A tryptophan on one of the target's strands is the most distinctive residue of this site, which also takes in neighbouring strands, a loop rich in glycine and proline, and a helical arginine. The target was an XdhC family protein from Burkholderiaceae, possibly a single domain of it. All structures and effects on binding described here were computed, not measured.

Target sequence: MEAWLGDLQQLLAHGESAVLVTVAHTDGSAPREAGTKMLVTRDTARHTIGGGHLEWKAIEIARHLLKDGAHVPHARRLERLALGPSLGQCCGGAVVLAFERLDVGDLGWITSLAKRVAAGAATVRSVSFGPSPGAPLLSEPEPAAARADCLLWETGGVSLMTETIAPYAFPVALFGAGHVGAE

Starting binder, a 63-residue minibinder: SRRERKILALFILQENRATATEKEQPSDDPDLRKFLVTFKNKPDISLIMTVNKEGLIVDIYIA

The two are predicted to dock like this:
Amino acid sequence: MEAWLGDLQQLLAHGESAVLVTVAHTDGSAPREAGTKMLVTRDTARHTIGGGHLEWKAIEIARHLLKDGAHVPHARRLERLALGPSLGQCCGGAVVLAFERLDVGDLGWITSLAKRVAAGAATVRSVSFGPSPGAPLLSEPEPAAARADCLLWETGGVSLMTETIAPYAFPVALFGAGHVGAE
Amino acid sequence: SRRERKILALFILQENRATATEKEQPSDDPDLRKFLVTFKNKPDISLIMTVNKEGLIVDIYIA
């Protein structure tokens, strides 16, 4: 189960708006892999994209989007942040962060995604960063590509993020294995 | 590639959905619904979109 998804569903059902922050792409060394998520509300931040100055900057951007995007359908941003010496990196990696302002109008796709995860089904989520984006689209993964991933695509100067949300499955041997598989 | 063509179709749908008209087409599978999607703002493009009972896109391509 994706913890950010359950938290997001509860926040929106109670009438709060939130920004979902996704690591959409990494170049070089980065604290977390693509697909990692954080949730930012006016007063809180939940989960992590790697901590430190990166998160502080992401929270700042997200809160500006919460305020400035209140009257924009599907307000979204992509931000490239260099991971320079101030973040402990000599030559610098970089991340691209995706910011999606979400509100109660997004509960439809969020609920559908949550149901698919609970049923053990992998789902592709597609998010446009073009000038007139609609709601995120949910689709079936290609049969050969049903593993978790997060990719950033560009066409005609416009970016699209796709990610496969794979069901959270623990092999019995890994955790129930205190009785069987650990041995 | 096939994946890249599907990605492009998804992008077109998401960016142009405000002007979209969805016209249901015959489907060979009773559990799936098929739509011809056209756009007022892009009349030269149409999509074929197949949707399951959950409302997920099972297949989509530029017609």
């Amino acid at each position: 189960m994706e913890a950010w998804l359950g938290d997001l569903q509860q926040l929106l059902a109670h009438g709060e708006s939130a920004v979902l922050v996704t690591v959409a792409h990494t170049d070089g060394s980065a604290p977390r892999e693509a697909g990692t998520k954080m949730l930012v509300t006016r007063d809180t931040a939940r989960h992590t994209i790697g901590g430190g100055h990166l998160e502080w900057k992401a929270i700042e951007i997200a809160r500006h989007l919460l305020k400035d995007g209140a009257h924009v359908p599907h307000a979204r941003r992509l931000e490239r942040l260099a991971l320079g010496p101030s973040l402990g990196q000599c030559c610098g990696g970089a991340v691209v962060l995706a910011f999606e302002r979400l509100d109660v109008g997004d509960l439809g796709w969020i609920t559908s995604l949550a149901k698919r995860v609970a049923a053990g089904a992998a789902t592709v989520r597609s998010v446009s960063f073009g000038p007139s984006p609609g709601a995120p689209l949910l689709s079936e993964p290609e049969p050969a590509a049903a593993r978790a991933d997060c990719l950033l695509w560009e066409t005609g100067g416009v970016s699209l993020m796709t990610e496969t949300i794979a069901p959270y499955a623990f092999p019995v041997a890994l955790f129930g294995a205190g009785h069987v598989g650990a041995e | 590639s096939r994946r890249e063509r599907k990605i492009l179709a998804l992008f077109i749908l998401q960016e142009n959905r405000a002007t979209a008209t969805e016209k249901e087409q015959p489907s060979d599978d009773p559990d799936l619904r098929k739509f011809l999607v056209t756009f007022k703002n892009k009349p030269d493009i149409s999509l074929i979109m197949t949707v399951n009972k959950e409302g997920l896109i099972v297949d989509i391509y530029i017609a």

The binder met the target mainly through its first helix and fourth strand. Each design was built on the current lead, initially the starting binder, and compared with it.

The first design, K6M/I7D, altered the helix. The binder's K6 had hydrogen-bonded to the backbone of target E140 and formed a salt bridge with E142, while I7 rested on target W153 and T162. Predicted binding after these replacements was far weaker. No reliable complex emerged. Placing a carboxylate against a tryptophan and removing a charge pair could each have been costly, but their effects were not separated.

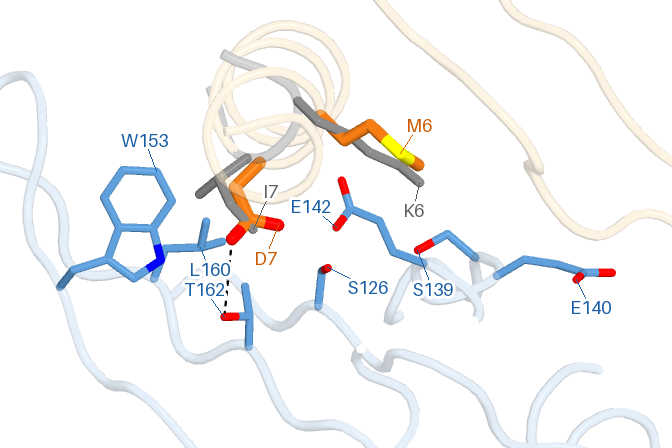
I7D and K6M near target E140, E142, W153 and T162, with old side chains gray, new ones orange and target residues blue. These views use one predicted model apiece and draw its polar contacts as dashes; the description keeps to bonds found in a majority of the models.

E15H/L56N changed both helix and strand. Binder E15 had hydrogen-bonded to target S128 and the backbone of G130 and S132, and L56 lay against target R116, L138 and S139. For this variant, modelled affinity fell sharply. The binder could not be placed with confidence, and either the loss of the loop-binding carboxylate or the loss of the nonpolar leucine might have been responsible.

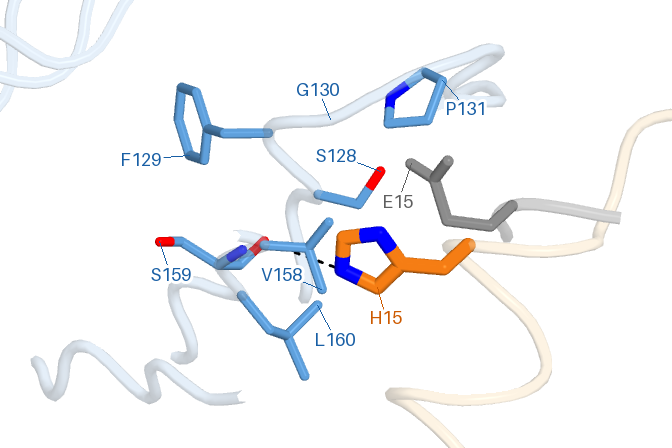
E15H beside target S128, F129, G130 and P131.

L56F replaced that leucine alone, at its contact with target R116, L138 and S139. The computed verdict was a large loss. Again the position of the binder was uncertain. Since phenylalanine is also hydrophobic, the rigid ring was probably the wrong size or shape.

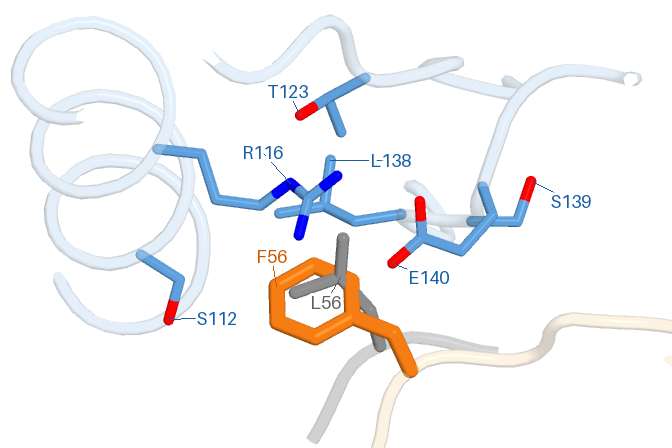
L56F among target R116, T123, L138 and S139.

K6R/V58K involved the binder's lysine at target E140 and E142, and a strand valine that touched E140. Binding after the pair of replacements was predicted to be stronger, and this became the current lead. R6 kept the backbone hydrogen bond but not the salt bridge, while K58 both touched E140 and paired with its charge. An unfavourable approach of binder E54 to E140 also disappeared. Extra positive charge plausibly suited this acidic patch, although neither replacement could be credited alone.

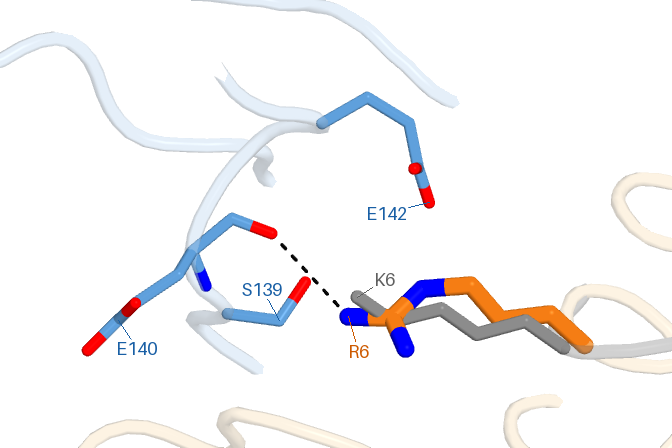
K6R near target S139, E140 and E142.

Q14N/K58V removed that new salt bridge and shortened a well-connected helix residue. Binder Q14 had hydrogen-bonded to target R76 and the backbone of S126, S128 and G134, and nestled against V127, A135 and L137. Predicted affinity dropped steeply. N14 still bonded to the loop at G134 and A135 but no longer reached R76, S126 or V127, and binder E54 again approached E140. Poorer filling of the site and poorer charge balance may both have contributed.

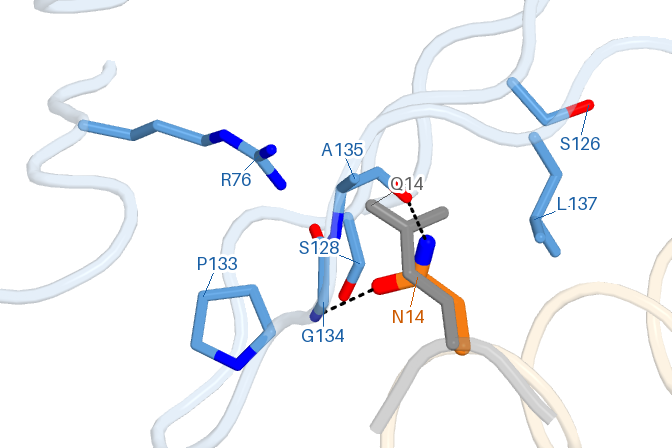
Q14N among target R76, S126, S128, G134 and L137.

I57Q affected a binder strand residue whose backbone paired with target L138 and E140 and whose side chain touched L137 and S139. The model returned a large loss. The backbone pairing survived, but position 57 lost contact with L137, as did binder L10 and L13. A polar amide probably disturbed the hydrophobic cluster where helix and strand met the target.

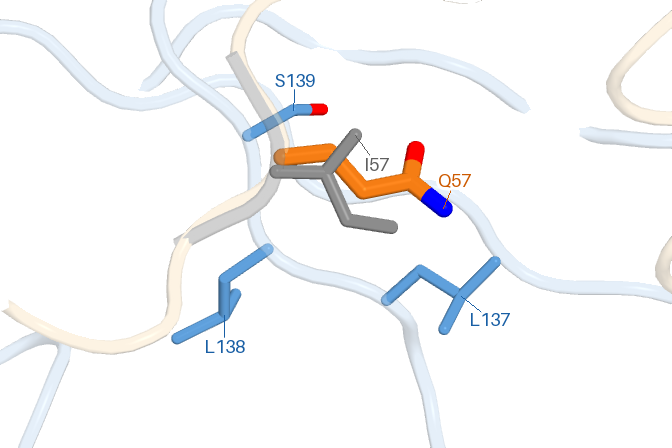
I57Q beside target L137, L138 and S139.

R17Q lay in the loop after the binder's helix, where the arginine only grazed target L137. Modelled binding was stronger, and the replacement was carried forward. Q17 settled against target G134 and hydrogen-bonded to the backbone of A135, while Q14 shifted some of its bonding toward the same loop. The shorter, neutral amide seemed a better match for this exposed backbone.

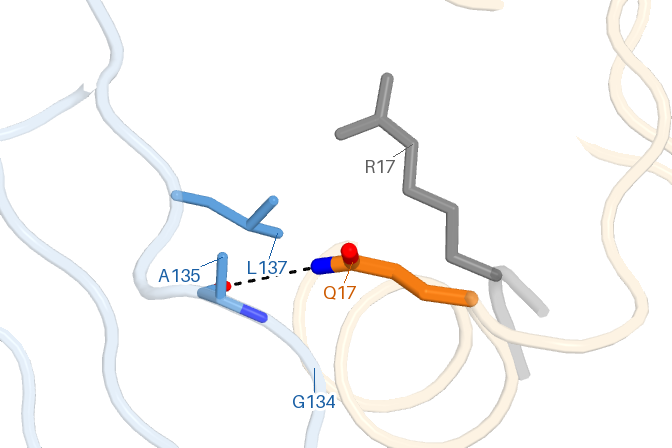
R17Q near target G134, A135 and L137.

N52Y replaced an asparagine on the binder's third strand that hydrogen-bonded to target E140. For this variant, computed affinity fell far below that of the current lead. Y52 kept a hydrogen bond to E140 and also leaned on it, so the local contacts did not explain the result. Some contacts of binder Q14 and Q17 with the target loop were lost, perhaps because the bulky ring shifted the binder.

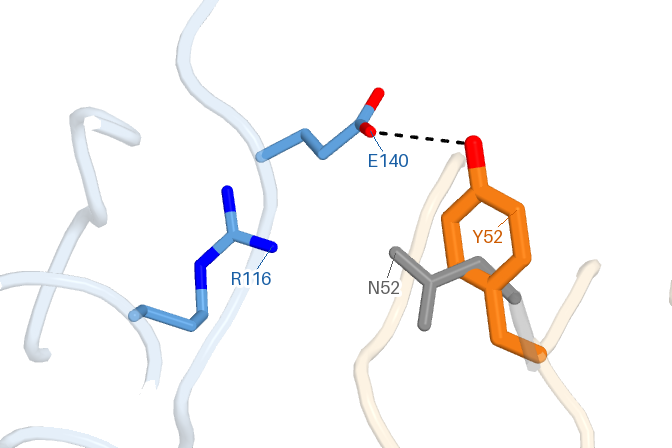
N52Y near target R116 and E140.

L10I changed a binder helix residue that made only marginal contact with target S126 and L137. The predicted effect was neutral, and the leucine stayed. I10 touched target L160, suggesting that either aliphatic shape could be accommodated.

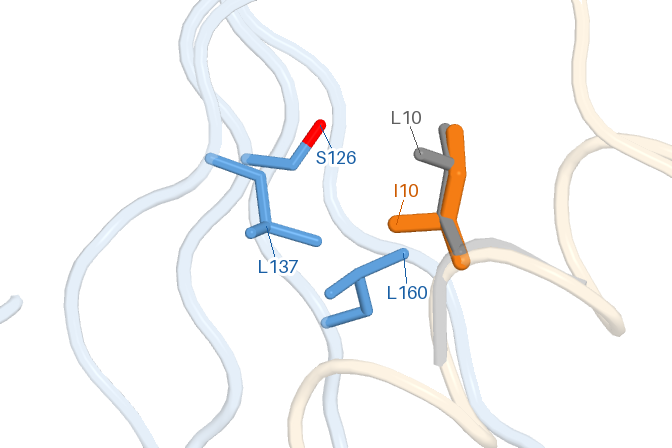
L10I near target S126, L137 and L160.

I57L returned to the binder strand position against target L137 and S139. Binding was expected to be about the same, so the replacement was not kept. Like glutamine, L57 retained the backbone pairing and lost L137. That contact was thus apparently dispensable, and nonpolar character was the likelier requirement.

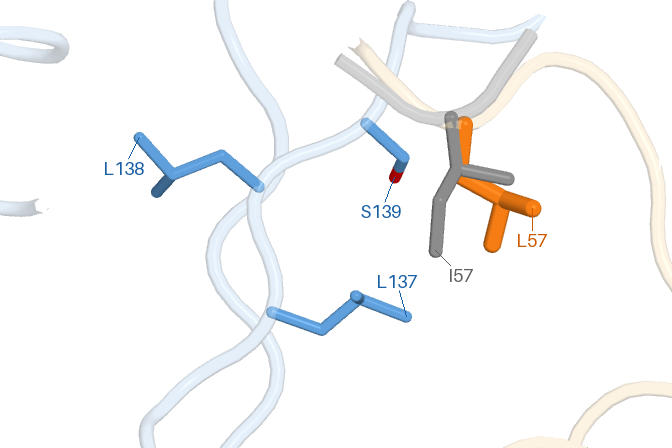
I57L beside target L137, L138 and S139.

L56I rebranched the binder leucine lying on target R116, L138 and S139. Modelled affinity stayed roughly level, and the current lead was unchanged. I56 touched the same residues, consistent with room for an aliphatic side chain of this size.

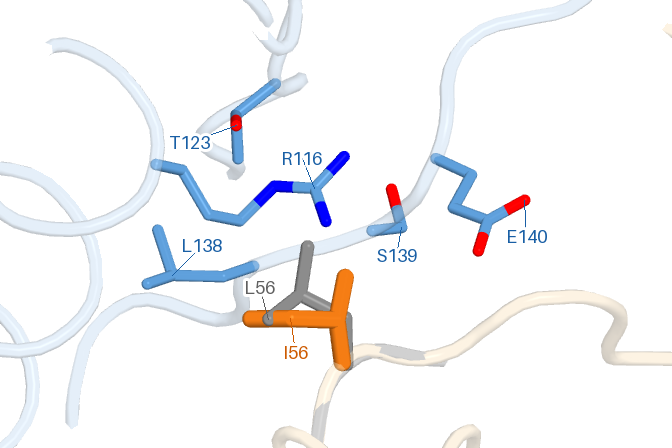
L56I among target R116, L138, S139 and E140.

F11Y added a hydroxyl to a binder helix ring that sat on target T155, V158 and L160. The computed result was a gain, and the design became the current lead. Y11 kept V158, exchanged its other partners for S128, G130 and S159, and hydrogen-bonded to the backbone of G157, while binder I7 took up contact with L160. The hydroxyl probably anchored the ring at the polar edge of this hydrophobic patch.

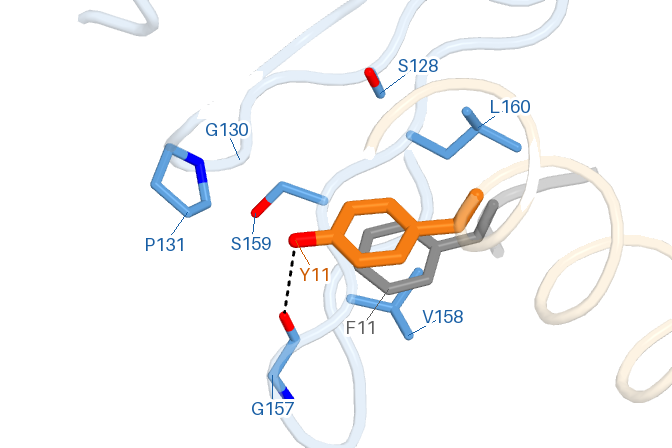
F11Y among target S128, G130, G157, V158 and S159.

L56I was then tried in the new background, where the binder's leucine touched target E140 as well as R116, L138 and S139. Predicted binding was essentially the same, and leucine was retained. I56 preserved all these contacts, so the two isomers again appeared interchangeable.

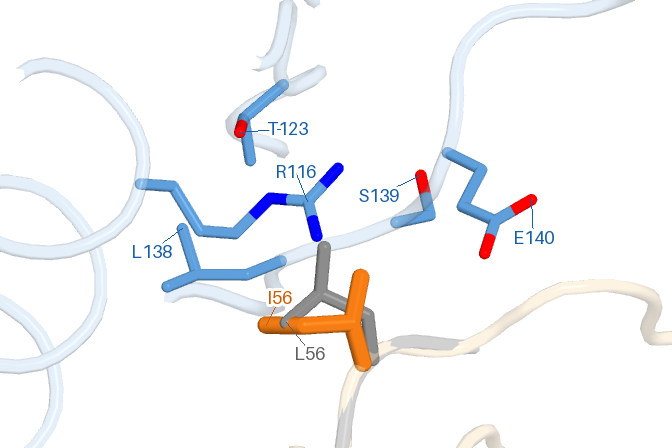
L56I in the Y11 background, with target R116, L138, S139 and E140.

Q14I removed the binder amide that hydrogen-bonded to target R76 and the backbone of S126 and S128. For this variant, computed affinity held about level, and it was not adopted. I14 lost those bonds but kept the backbone link to G134 and fitted against S126, S128, P133, G134 and L137. Nonpolar packing seemed able to substitute for the side-chain hydrogen bonds.

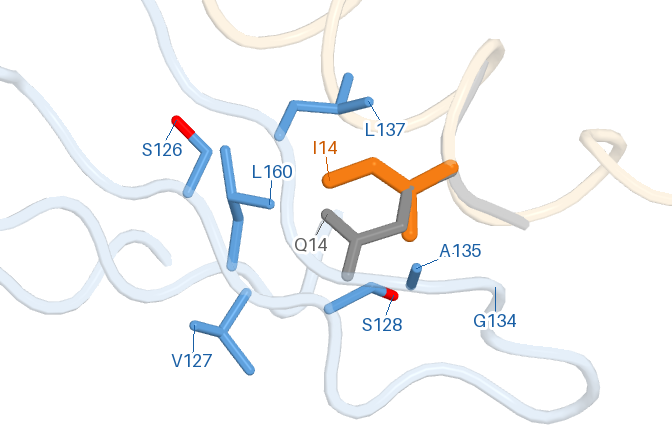
Q14I among target S126, S128, G134 and L137.

E54H replaced a binder loop glutamate that formed a salt bridge with target R116. The prediction was neutral, leaving the current lead in place. H54 scarcely reached R116, which suggested that the charge pair added little, as is common for exposed salt bridges.

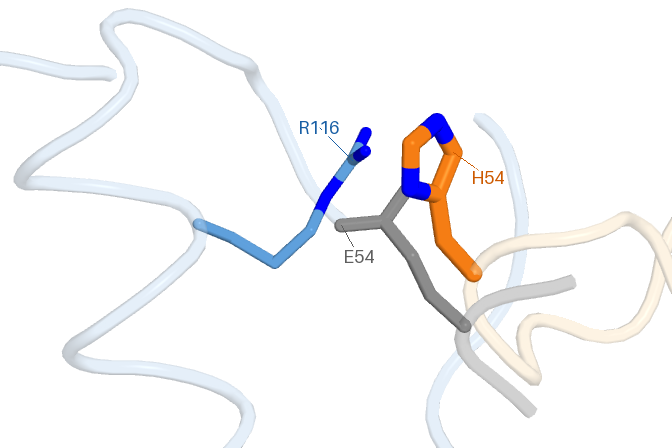
E54H near target R116.

L56R introduced a charge where the binder's leucine met target R116, L138, S139 and E140. Binding after this replacement was predicted to be weaker. R56 gained a salt bridge with E140 but stood close to the like-charged R116, which lost its pairing with binder E54. The bond from binder Y11 to G157 also went. Repulsion probably outweighed the new attraction.

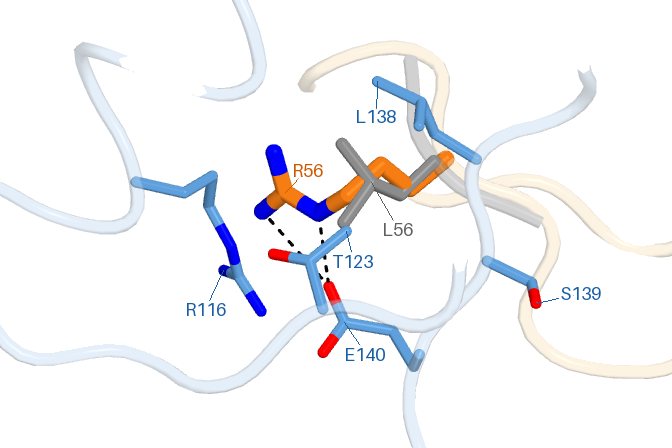
L56R among target R116, L138, S139 and E140.

R6E/Q14D made two binder helix positions acidic. In the current lead, R6 formed a salt bridge with target E142, and Q14 was lodged among R76, S126, S128 and the loop at G134. Modelled affinity fell greatly. The binder adopted a different pose, with E6 just brushing W153 and D14 making no consistent contact. Repulsion from E142 and the cost of burying a carboxylate were both plausible causes.

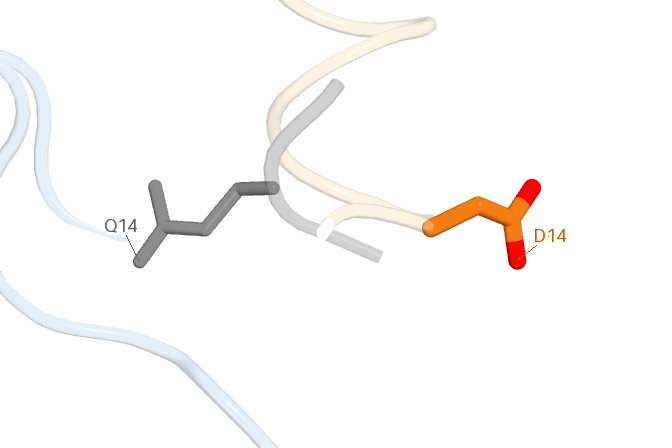
Q14D, with the old binder laid onto the new pose and no target residue close enough to be drawn.

The best design overall carried K6R/F11Y/R17Q/V58K. It had a confidently modelled interface and was predicted to bind far better than the starting binder, although K58 now touched target E140 without the earlier salt bridge.

Final sequence: SRRERRILALYILQENQATATEKEQPSDDPDLRKFLVTFKNKPDISLIMTVNKEGLIKDIYIA

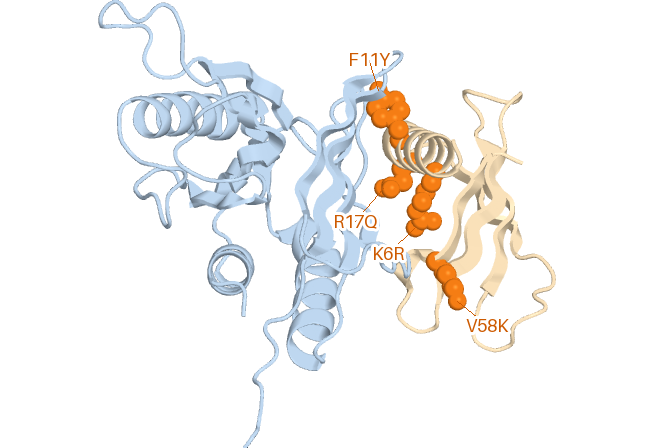
The final complex, with the target pale blue, the binder pale orange and side chains differing from the start as orange spheres.

For this target, the predictions favoured a binder helix with tyrosine at 11, reaching the backbone of target G157, and glutamine or isoleucine at 14, filling the space beside S128 and L137. Glutamine at 17 suited the target loop at G134 and A135. On the binder strand that paired with target L138 and E140, leucine or isoleucine served at both 56 and 57. Positive residues at 6 and 58, facing target E142 and E140, were favoured together. Binder I7 on W153 and E15 on the loop seemed worth keeping, though each was changed only alongside another residue, while positions 10 and 54 tolerated the replacements tried. The predictions argued against phenylalanine or arginine at 56, glutamine at 57 and tyrosine at 52 and, less certainly, against asparagine at 14 or 56 and acidic residues at 6, 7 or 14.